Our target is the bacterial 50S ribosomal protein L29, and the binder is a nanobody. Residues are numbered sequentially along each chain shown.

Target sequence: MARGWESKAIESQQDDAERKPAERSPLTPDERARLQQRAGLQLALAETQAQMGAACRPAHREMLKLRLDAIQDQLKDL

Starting binder sequence: QVQLQESGGGLVQAGGSLRLSCAASGSILIILLMGWYRQAPGKQRELVAAISRRGNTAYANSVKGRFTISRDNAANTVYLQMNSLKPEDTAVYYCNVFALPVLRGAADYWGQGTQVTVSS

Predicted structure:
């Protein structure tokens, strides 16, 4: 019980100790933009999956499949 | 932002043809999906056709074999070739673009609509 949880807690504390705020480099503008785009695409993915679960009309479902595929392709490119 | 400019609507006799165009411009990283929807008076807006960046398509059953969607990725433009038009195709047609702009997450953009009227 305790050993497994202690190992994860130790790893988290080690990460914090190694990344003191005053010494960490901020994200570049390109890295920030890419993270923001990934987050937006991940949200769009979840919304599209939910819409797929509710959609009944065949053509609408086909469009949602195209949208899902397009979002997933763009996420791979980021 | 993303701006959409539609053209090509109008009045046509049954059996006739029209070609709709929609050009997207603005701060766009990539256009993921382009399509056409339509709305007739008293009805809900419905999908007509959609096309992916790679050219895969979806069509409403009511237009299969008569309408063809295509896109020019270099021009950020989508087309709808409408053949064998019927009075029931009468509606306002809306361009739709699902795009990733340069500084924002993916979103849907819509044209203002173009009227297609098919007389019997």
């Amino acid at each position: 019980m305790a050993r497994g949880w202690e190992s994860k807690a130790i790893e988290s504390q080690q990460d914090d100790a190694e990344r003191k705020p005053a010494e960490r480099s901020p994200l570049t503008p390109d890295e920030r933009a890419r993270l923001q785009q990934r987050a937006g695409l991940q949200l769009a993915l979840a919304e599209t999956q939910a819409q797929m679960g509710a959609a009944c009309r065949p053509a609408h479902r086909e469009m949602l499949k195209l949208r899902l595929d397009a979002i997933q392709d763009q996420l791979k490119d980021l | 932002q993303v701006q959409l400019q539609e053209s090509g609507g109008g009045l046509v006799q049954a059996g006739g043809s029209l070609r709709l165009s929609c050009a997207a411009s603005g701060s766009i990283l990539i256009i993921l999906l382009m399509g056409w929807y339509r709305q007739a008076p008293g009805k809900q807006r419905e999908l007509v056709a959609a096309i992916s960046r790679r050219g895969n398509t979806a069509y409403a059953n009511s237009v299969k074999g008569r309408f063809t969607i295509s896109r020019d990725n270099a021009a950020n433009t989508v087309y709808l070739q409408m053949n064998s038009l019927k009075p029931e195709d009468t509606a306002v047609y809306y361009c739709n673009v699902f795009a990733l702009p340069v500084l924002r997450g993916a979103a849907d953009y819509w044209g203002q609509g173009t009227q297609v009227t098919v007389s019997s």

Everything we say about binding is a prediction drawn from computed models of the two proteins together; nothing here is measured.

## Ala58→Ile/Phe98→Ile

The Ala58→Ile/Phe98→Ile variant is predicted to bind less strongly than the template, which here is the starting design. So the template stays as it is. Residue 58 sits in CDR2, where the binder's alanine rests on the target's Glu62. Isoleucine keeps that contact and adds Met63 and Leu66. Residue 98 is in CDR3, where phenylalanine covers the target's Arg67 and Ile71; isoleucine there keeps only Arg67. Perhaps the lost aromatic surface outweighs the extra grease at 58, but the two changes come together, so we can't separate them.

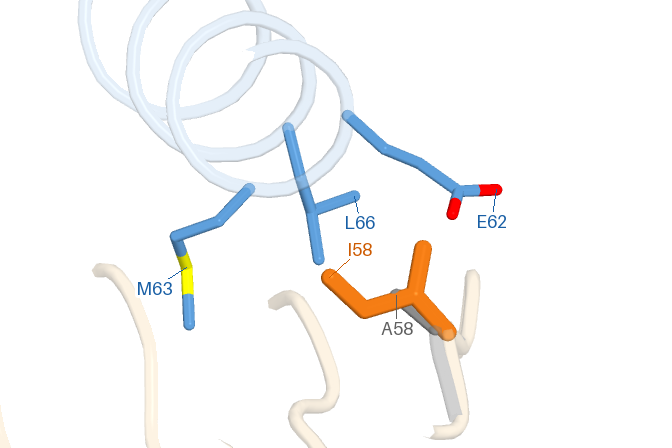
Ala58→Ile beside the target's Glu62, Met63 and Leu66, with the old side chain in gray, the new one in orange and the target residues in blue. In every panel, a dashed line is a polar contact in that particular model; the text counts only contacts that most of the models share.

## Leu100→Gln

With Leu100→Gln, the binder is expected to bind more tightly, and this design becomes the template. Residue 100 is in CDR3. The leucine packs against the target's Gln37 and Leu41. Glutamine keeps both contacts and adds a hydrogen bond from its side chain to the backbone of Gln37. This is a single change, so the credit is clear. The likely reason is that glutamine is long enough to keep the packing while its amide satisfies a polar group that leucine can't.

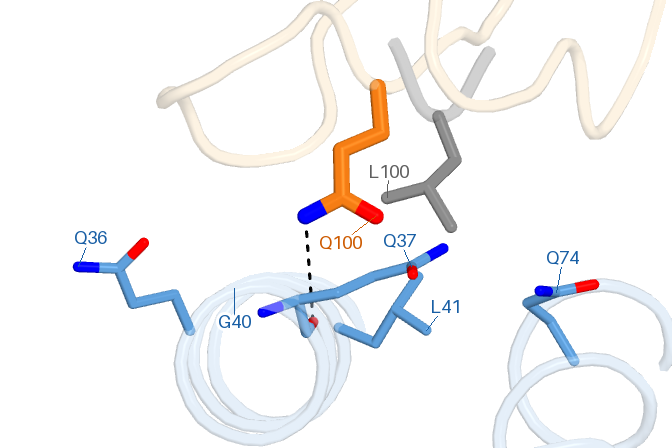
Leu100→Gln beside the target's Gln37 and Leu41.

## Gln100→Ser

We stay at the same CDR3 position. It is the Gln100→Ser variant whose binding to the target is assessed here, and that binding is predicted to be weaker than that of the template, which keeps its glutamine. Serine is polar too, but much shorter. The hydrogen bond to the Gln37 backbone goes, the packing on Leu41 goes, and only a faint touch on Gln37 remains. Polarity alone, it seems, isn't enough here; the side chain also needs length.

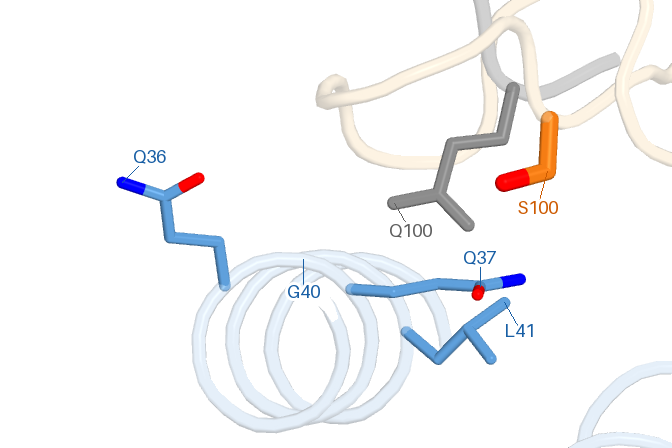
Gln100→Ser beside the target's Gln37 and Leu41.

## Ala58→Arg/Gln100→Asn/Ala106→Leu

As far as binding the target goes, Ala58→Arg/Gln100→Asn/Ala106→Leu is predicted to be strongly detrimental, and the template is unchanged. In CDR2, Arg58 gains a salt bridge with the target's Glu62 but no longer packs on Leu66. In CDR3, Asn100 only grazes Gln37, and the hydrogen bond is gone. Leu106, also in CDR3, now packs on Ala44 and Ile71, which alanine hardly reached. Elsewhere, binder residues Leu29, Leu33 and Leu47 each lose a contact. Asparagine carries the same amide as glutamine on a shorter side chain, which may be part of the problem, though three changes share the blame.

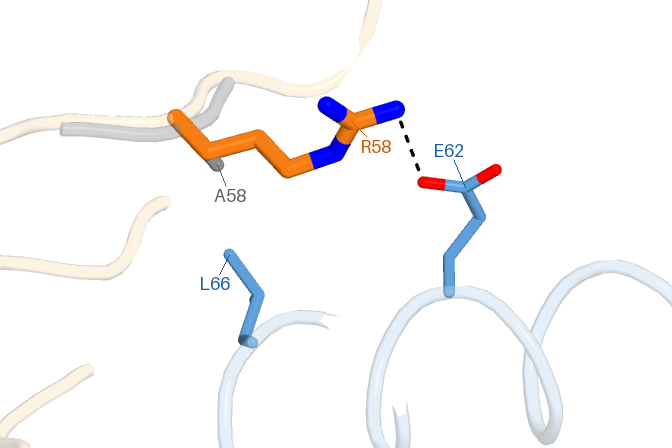
Ala58→Arg beside the target's Glu62 and Leu66.

## Leu33→Val/Ala58→Val

It is through Leu33→Val/Ala58→Val that the binder is modified, and its predicted affinity for the target rises. This design is the new template. Residue 33, in CDR1, packs on the target's Met63, Leu66 and Arg67 as leucine; valine gives up Met63 and holds the other two. In CDR2, Val58 touches Glu62 and Leu66, just as alanine did. Nearby, the binder's Leu32 picks up the target's Ile71, while the binder's Gln44 loses a hydrogen bond to the target's Arg57. These contacts don't really explain the gain, and we can't say which valine matters more.

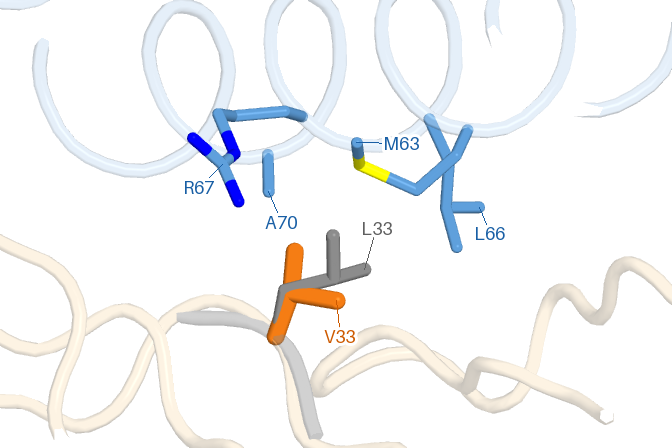
Leu33→Val beside the target's Met63, Leu66 and Arg67.

## Leu32→Pro/Ile51→Tyr

The predicted effect of Leu32→Pro/Ile51→Tyr on binding is strongly negative, so we keep the template. Leu32, in CDR1, lies against the target's Ala70, Ile71 and Gln74. Proline holds on to Ala70 alone. Residue 51, in CDR2, merely brushes Leu66, whether it is isoleucine or tyrosine. Proline also restricts the backbone, so it may disturb the shape of the CDR1 loop. That is an inference, and the tyrosine could be contributing as well.

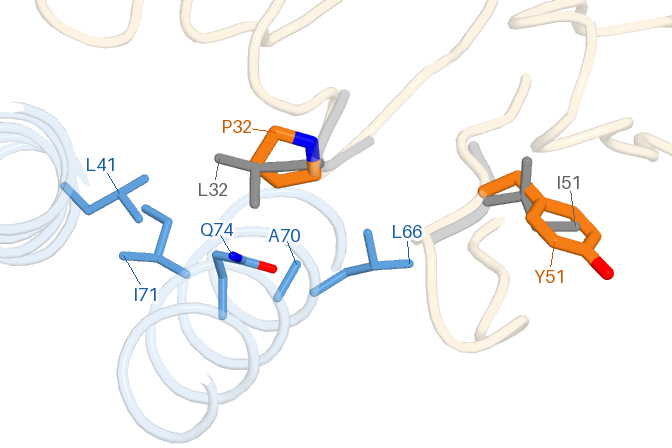
Leu32→Pro and Ile51→Tyr beside the target's Leu66, Ala70, Ile71 and Gln74.

## Arg54→Gln/Val58→His

The Arg54→Gln/Val58→His variant is predicted to bind about as strongly as the template, which is retained. Both positions are in CDR2. Arg54 packs on the target's Asp73 and forms a salt bridge with it. Gln54 loses the charge pairing, but makes a hydrogen bond to the backbone of Asp69 and packs on Ala70 and Asp73. His58 keeps Glu62 and drops Leu66. Perhaps the new polar contact at 54 makes up for the missing salt bridge; with two changes at once, that remains a guess.

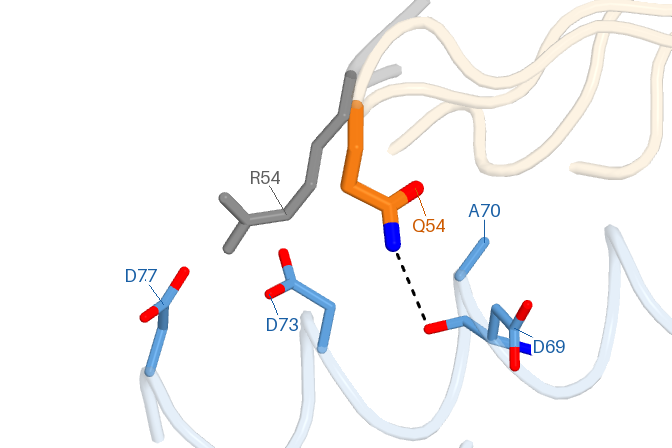
Arg54→Gln beside the target's Asp69, Ala70 and Asp73.

## Leu32→Phe/Ser52→Tyr/Phe98→Trp

With Leu32→Phe/Ser52→Tyr/Phe98→Trp, the binder is expected to bind far less tightly, and the template carries on. In that template, Leu32 in CDR1 covers the target's Ala70, Ile71 and Gln74, Ser52 in CDR2 packs on Leu66, and Phe98 in CDR3 covers Arg67 and Ile71. For the new side chains, the model can't place the binder reliably, so there are no contacts we can trust. All three changes add bulk, and that may be too much for this surface, but we can't tell which one does the damage.

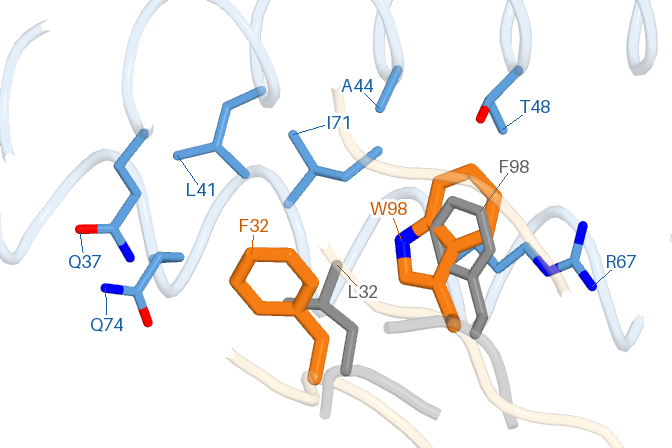
Leu32→Phe and Phe98→Trp beside the target's Leu41, Arg67, Ile71 and Gln74.

## Arg53→Ile/Val58→Gly/Phe98→Met

It is the Arg53→Ile/Val58→Gly/Phe98→Met variant whose binding to the target is assessed here, and that binding is predicted to be far weaker than that of the template, which stays. In CDR2, Arg53 gives up its hydrogen bond to the target's Gln74, and isoleucine finds nothing lasting in its place. Gly58 loses Glu62 and only grazes Leu66. In CDR3, Met98 still packs on Arg67 and Ile71. The binder's Val33 and Ser52 also come off Leu66, while its Asn96 gains a hydrogen bond to Arg67. Glycine has no side chain to cover the target, which probably contributes, though the changes aren't separated.

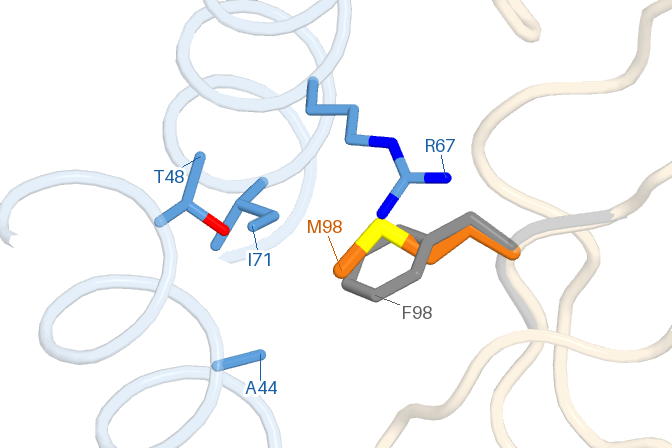
Phe98→Met beside the target's Arg67 and Ile71.

## Arg54→Thr/Asn56→Met/Leu103→Pro

As far as binding the target goes, Arg54→Thr/Asn56→Met/Leu103→Pro is predicted to be roughly neutral, so the template doesn't change. In CDR2, Thr54 loses the salt bridge and scarcely meets the target's Asp73. Residue 56, also in CDR2, skims Leu66 before and after. In CDR3, Leu103 has only a slight touch on Gln36, while proline packs on Gln36 and Gln37. The binder's Gln100 gains a hydrogen bond to Gln37 but no longer packs on it. The gains in CDR3 may offset the loss of charge pairing at 54.

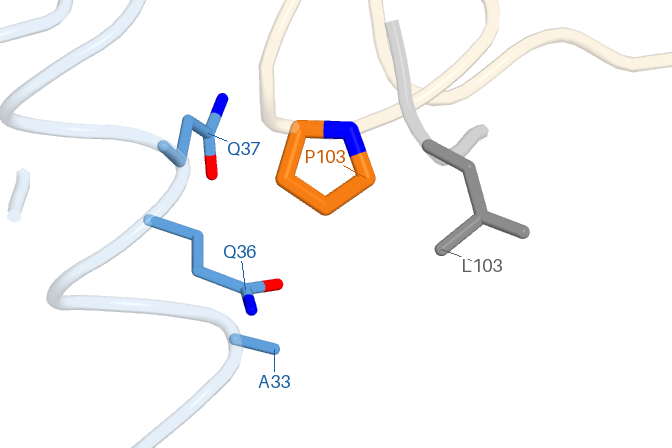
Leu103→Pro beside the target's Gln36 and Gln37.

## Ile30→Val/Leu103→Thr

It is through Ile30→Val/Leu103→Thr that the binder is modified, and its predicted affinity for the target holds about steady. The template remains. Residue 30 is in CDR1 and packs on the target's Gln74 both as isoleucine and as valine. Residue 103, in CDR3, goes from a light touch on Gln36 to no steady contact. Valine is a slightly smaller version of isoleucine, and leucine had little to lose at 103, so a flat result seems reasonable.

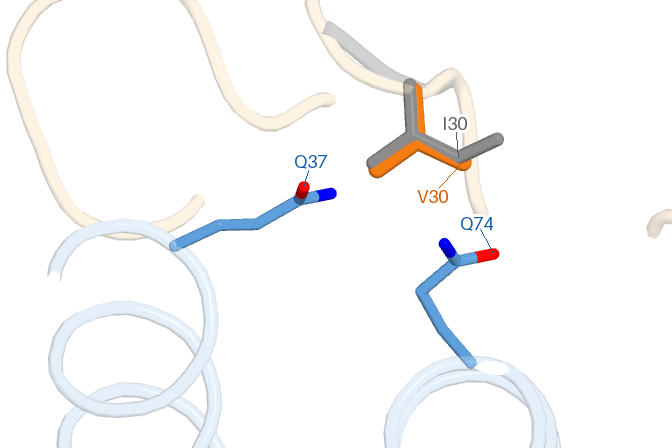
Ile30→Val beside the target's Gln37 and Gln74.

## Ala50→Asp/Arg53→Lys/Asn56→Asp

The predicted effect of Ala50→Asp/Arg53→Lys/Asn56→Asp on binding is close to neutral, and we keep the template. All three sit in CDR2. Ala50 lightly touches the target's Met63 and Leu66; aspartate packs on Leu66. Lys53 keeps the positive charge but loses arginine's hydrogen bond to Gln74. Asp56 is as marginal as asparagine was. The binder's Leu32 gains the target's Leu41. These small gains and losses may cancel.

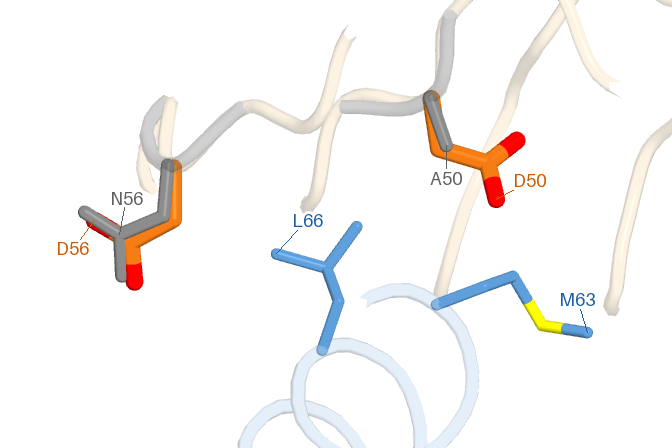
Ala50→Asp and Asn56→Asp beside the target's Met63 and Leu66.

## Leu29→Arg/Leu103→Thr/Ala106→Val

The Leu29→Arg/Leu103→Thr/Ala106→Val variant is predicted to bind more strongly than the template, and takes its place. In CDR1, Arg29 packs on the target's Gln37, as leucine did. In CDR3, Thr103 has no steady contact, whereas Val106 packs on Leu41 and Ala44, where alanine had at most a faint touch. The binder's Asn96 gains a hydrogen bond to Arg67, its Leu32 gains Leu41, and its Gln100 lets go of Leu41. Valine's extra hydrophobic surface plausibly helps against Leu41 and Ala44, but no single change can claim the gain.

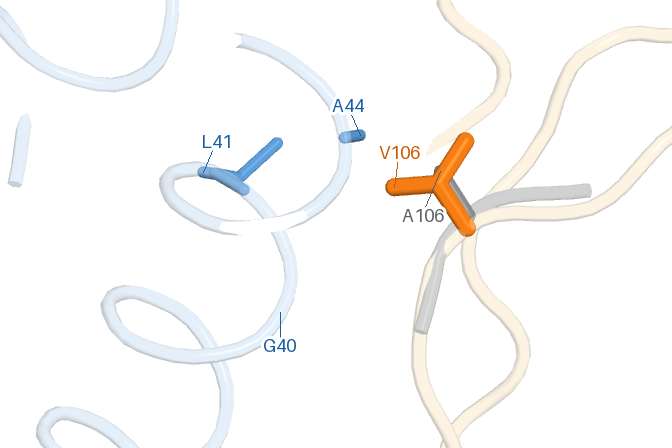
Ala106→Val beside the target's Leu41 and Ala44.

## Arg29→Asn

With Arg29→Asn, the binder is expected to bind about as tightly as before, so the template keeps its arginine. At this CDR1 position, both side chains pack on the target's Gln37, and asparagine adds a hydrogen bond to it. Both are polar, which suits a glutamine neighbor. The extra hydrogen bond brings no visible benefit, a useful reminder that one more contact need not mean stronger predicted binding.

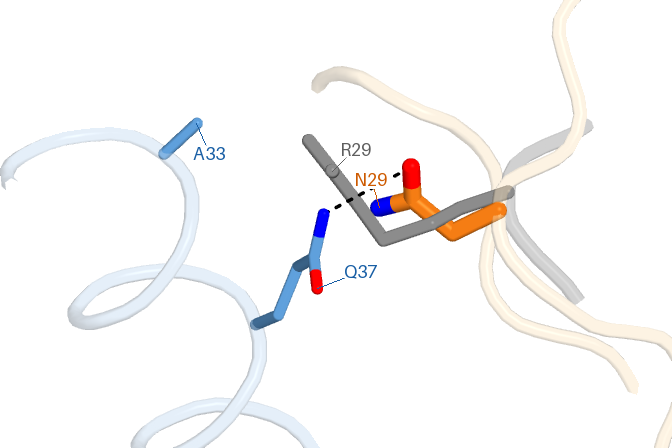
Arg29→Asn beside the target's Gln37.

## Val58→Ala/Pro101→Leu/Arg104→Gly

It is the Val58→Ala/Pro101→Leu/Arg104→Gly variant whose binding to the target is assessed here, and that binding is predicted to be stronger than that of the template. We carry it forward. In CDR2, Ala58 keeps the target's Glu62 and releases Leu66. In CDR3, residue 101 has no steady contact either way, and Gly104 just brushes Gln36, Gln37 and Gly40. Elsewhere in the binder, Arg29 gains a hydrogen bond to Gln74, Ala50 packs on Met63 and Gln100 regains Leu41, while Leu32 and Ser52 lose some packing. The gain may come from this resettling, but the contacts don't identify its source.

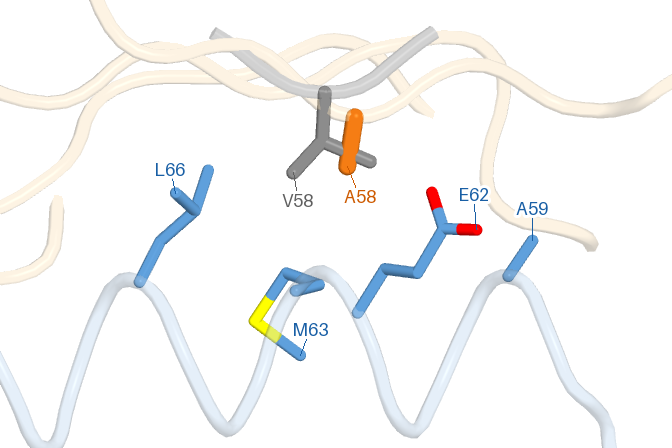
Val58→Ala beside the target's Glu62, Met63 and Leu66.

## Ile51→Glu/Ser52→Ile/Thr57→Leu

As far as binding the target goes, Ile51→Glu/Ser52→Ile/Thr57→Leu is predicted to be detrimental, and the template stands. All three are in CDR2. Glu51 and Leu57 lose the faint touches their predecessors had on the target's Leu66, while Ile52 packs on Leu66 and Ala70. Meanwhile, the binder's Leu47 slips off Ala59 and Met63 onto Glu62, and Arg29 loses its hydrogen bond to Gln74. Glu51 brings a negative charge that finds no partner on the target, which may hurt, though the changes aren't separated.

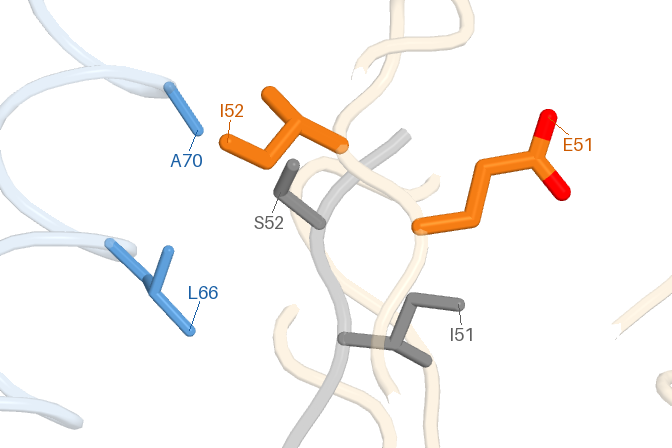
Ile51→Glu and Ser52→Ile beside the target's Leu66 and Ala70.

## Where we end up

The best design is therefore the one made by Val58→Ala/Pro101→Leu/Arg104→Gly, and it is predicted to bind far better than the starting binder.

Final binder sequence: QVQLQESGGGLVQAGGSLRLSCAASGSIRIILVMGWYRQAPGKQRELVAAISRRGNTAYANSVKGRFTISRDNAANTVYLQMNSLKPEDTAVYYCNVFAQLVTGGVADYWGQGTQVTVSS

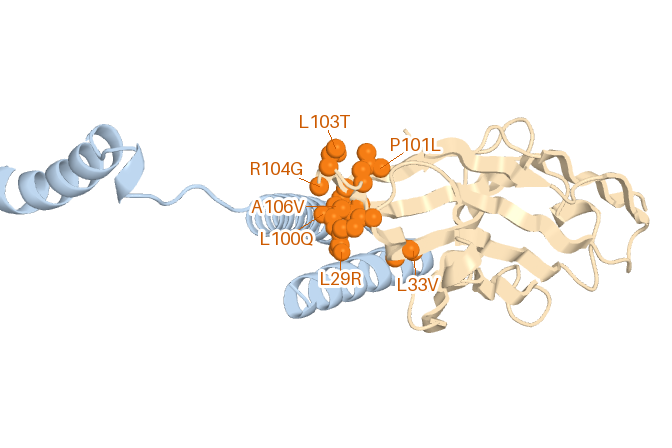
The whole final complex, with the target in pale blue, the binder in pale orange and the side chains that differ from the start as orange spheres.

## What this target wants from a binder

The predictions favor a hydrophobic core with polar contacts around it. In the final model, the binder's Leu47 and Ala50 cover the target's Met63, Val33 covers Leu66, and Val106 covers Leu41 and Ala44. Phe98 lies on Arg67 and Ile71. Isoleucine, methionine and tryptophan at 98 all appear in designs predicted to be weaker, always alongside other changes, so keeping phenylalanine is the cautious choice.

The clearest lesson is at position 100. Glutamine is favored over both leucine and serine in single changes: it seems to need length for packing and an amide for the Gln37 backbone. Position 29 accepts arginine or asparagine about equally well.

At 58, a small side chain against Glu62 serves well. Alanine and valine both occur in improved designs, while glycine and arginine occur only in much weaker ones, again in company. At 32, leucine is the safer choice, since proline and phenylalanine both feature in large predicted losses.

Charge matters, but unevenly. Asp108 pairs with Arg67 in both the starting and final models and is never varied. Arg54 pairs with Asp73, yet designs without that pairing hold about level, so it looks helpful rather than essential.

What the predictions advise against, then, is shortening residue 100, crowding the surface with several large aromatics at once, or judging a change only by the contacts it adds.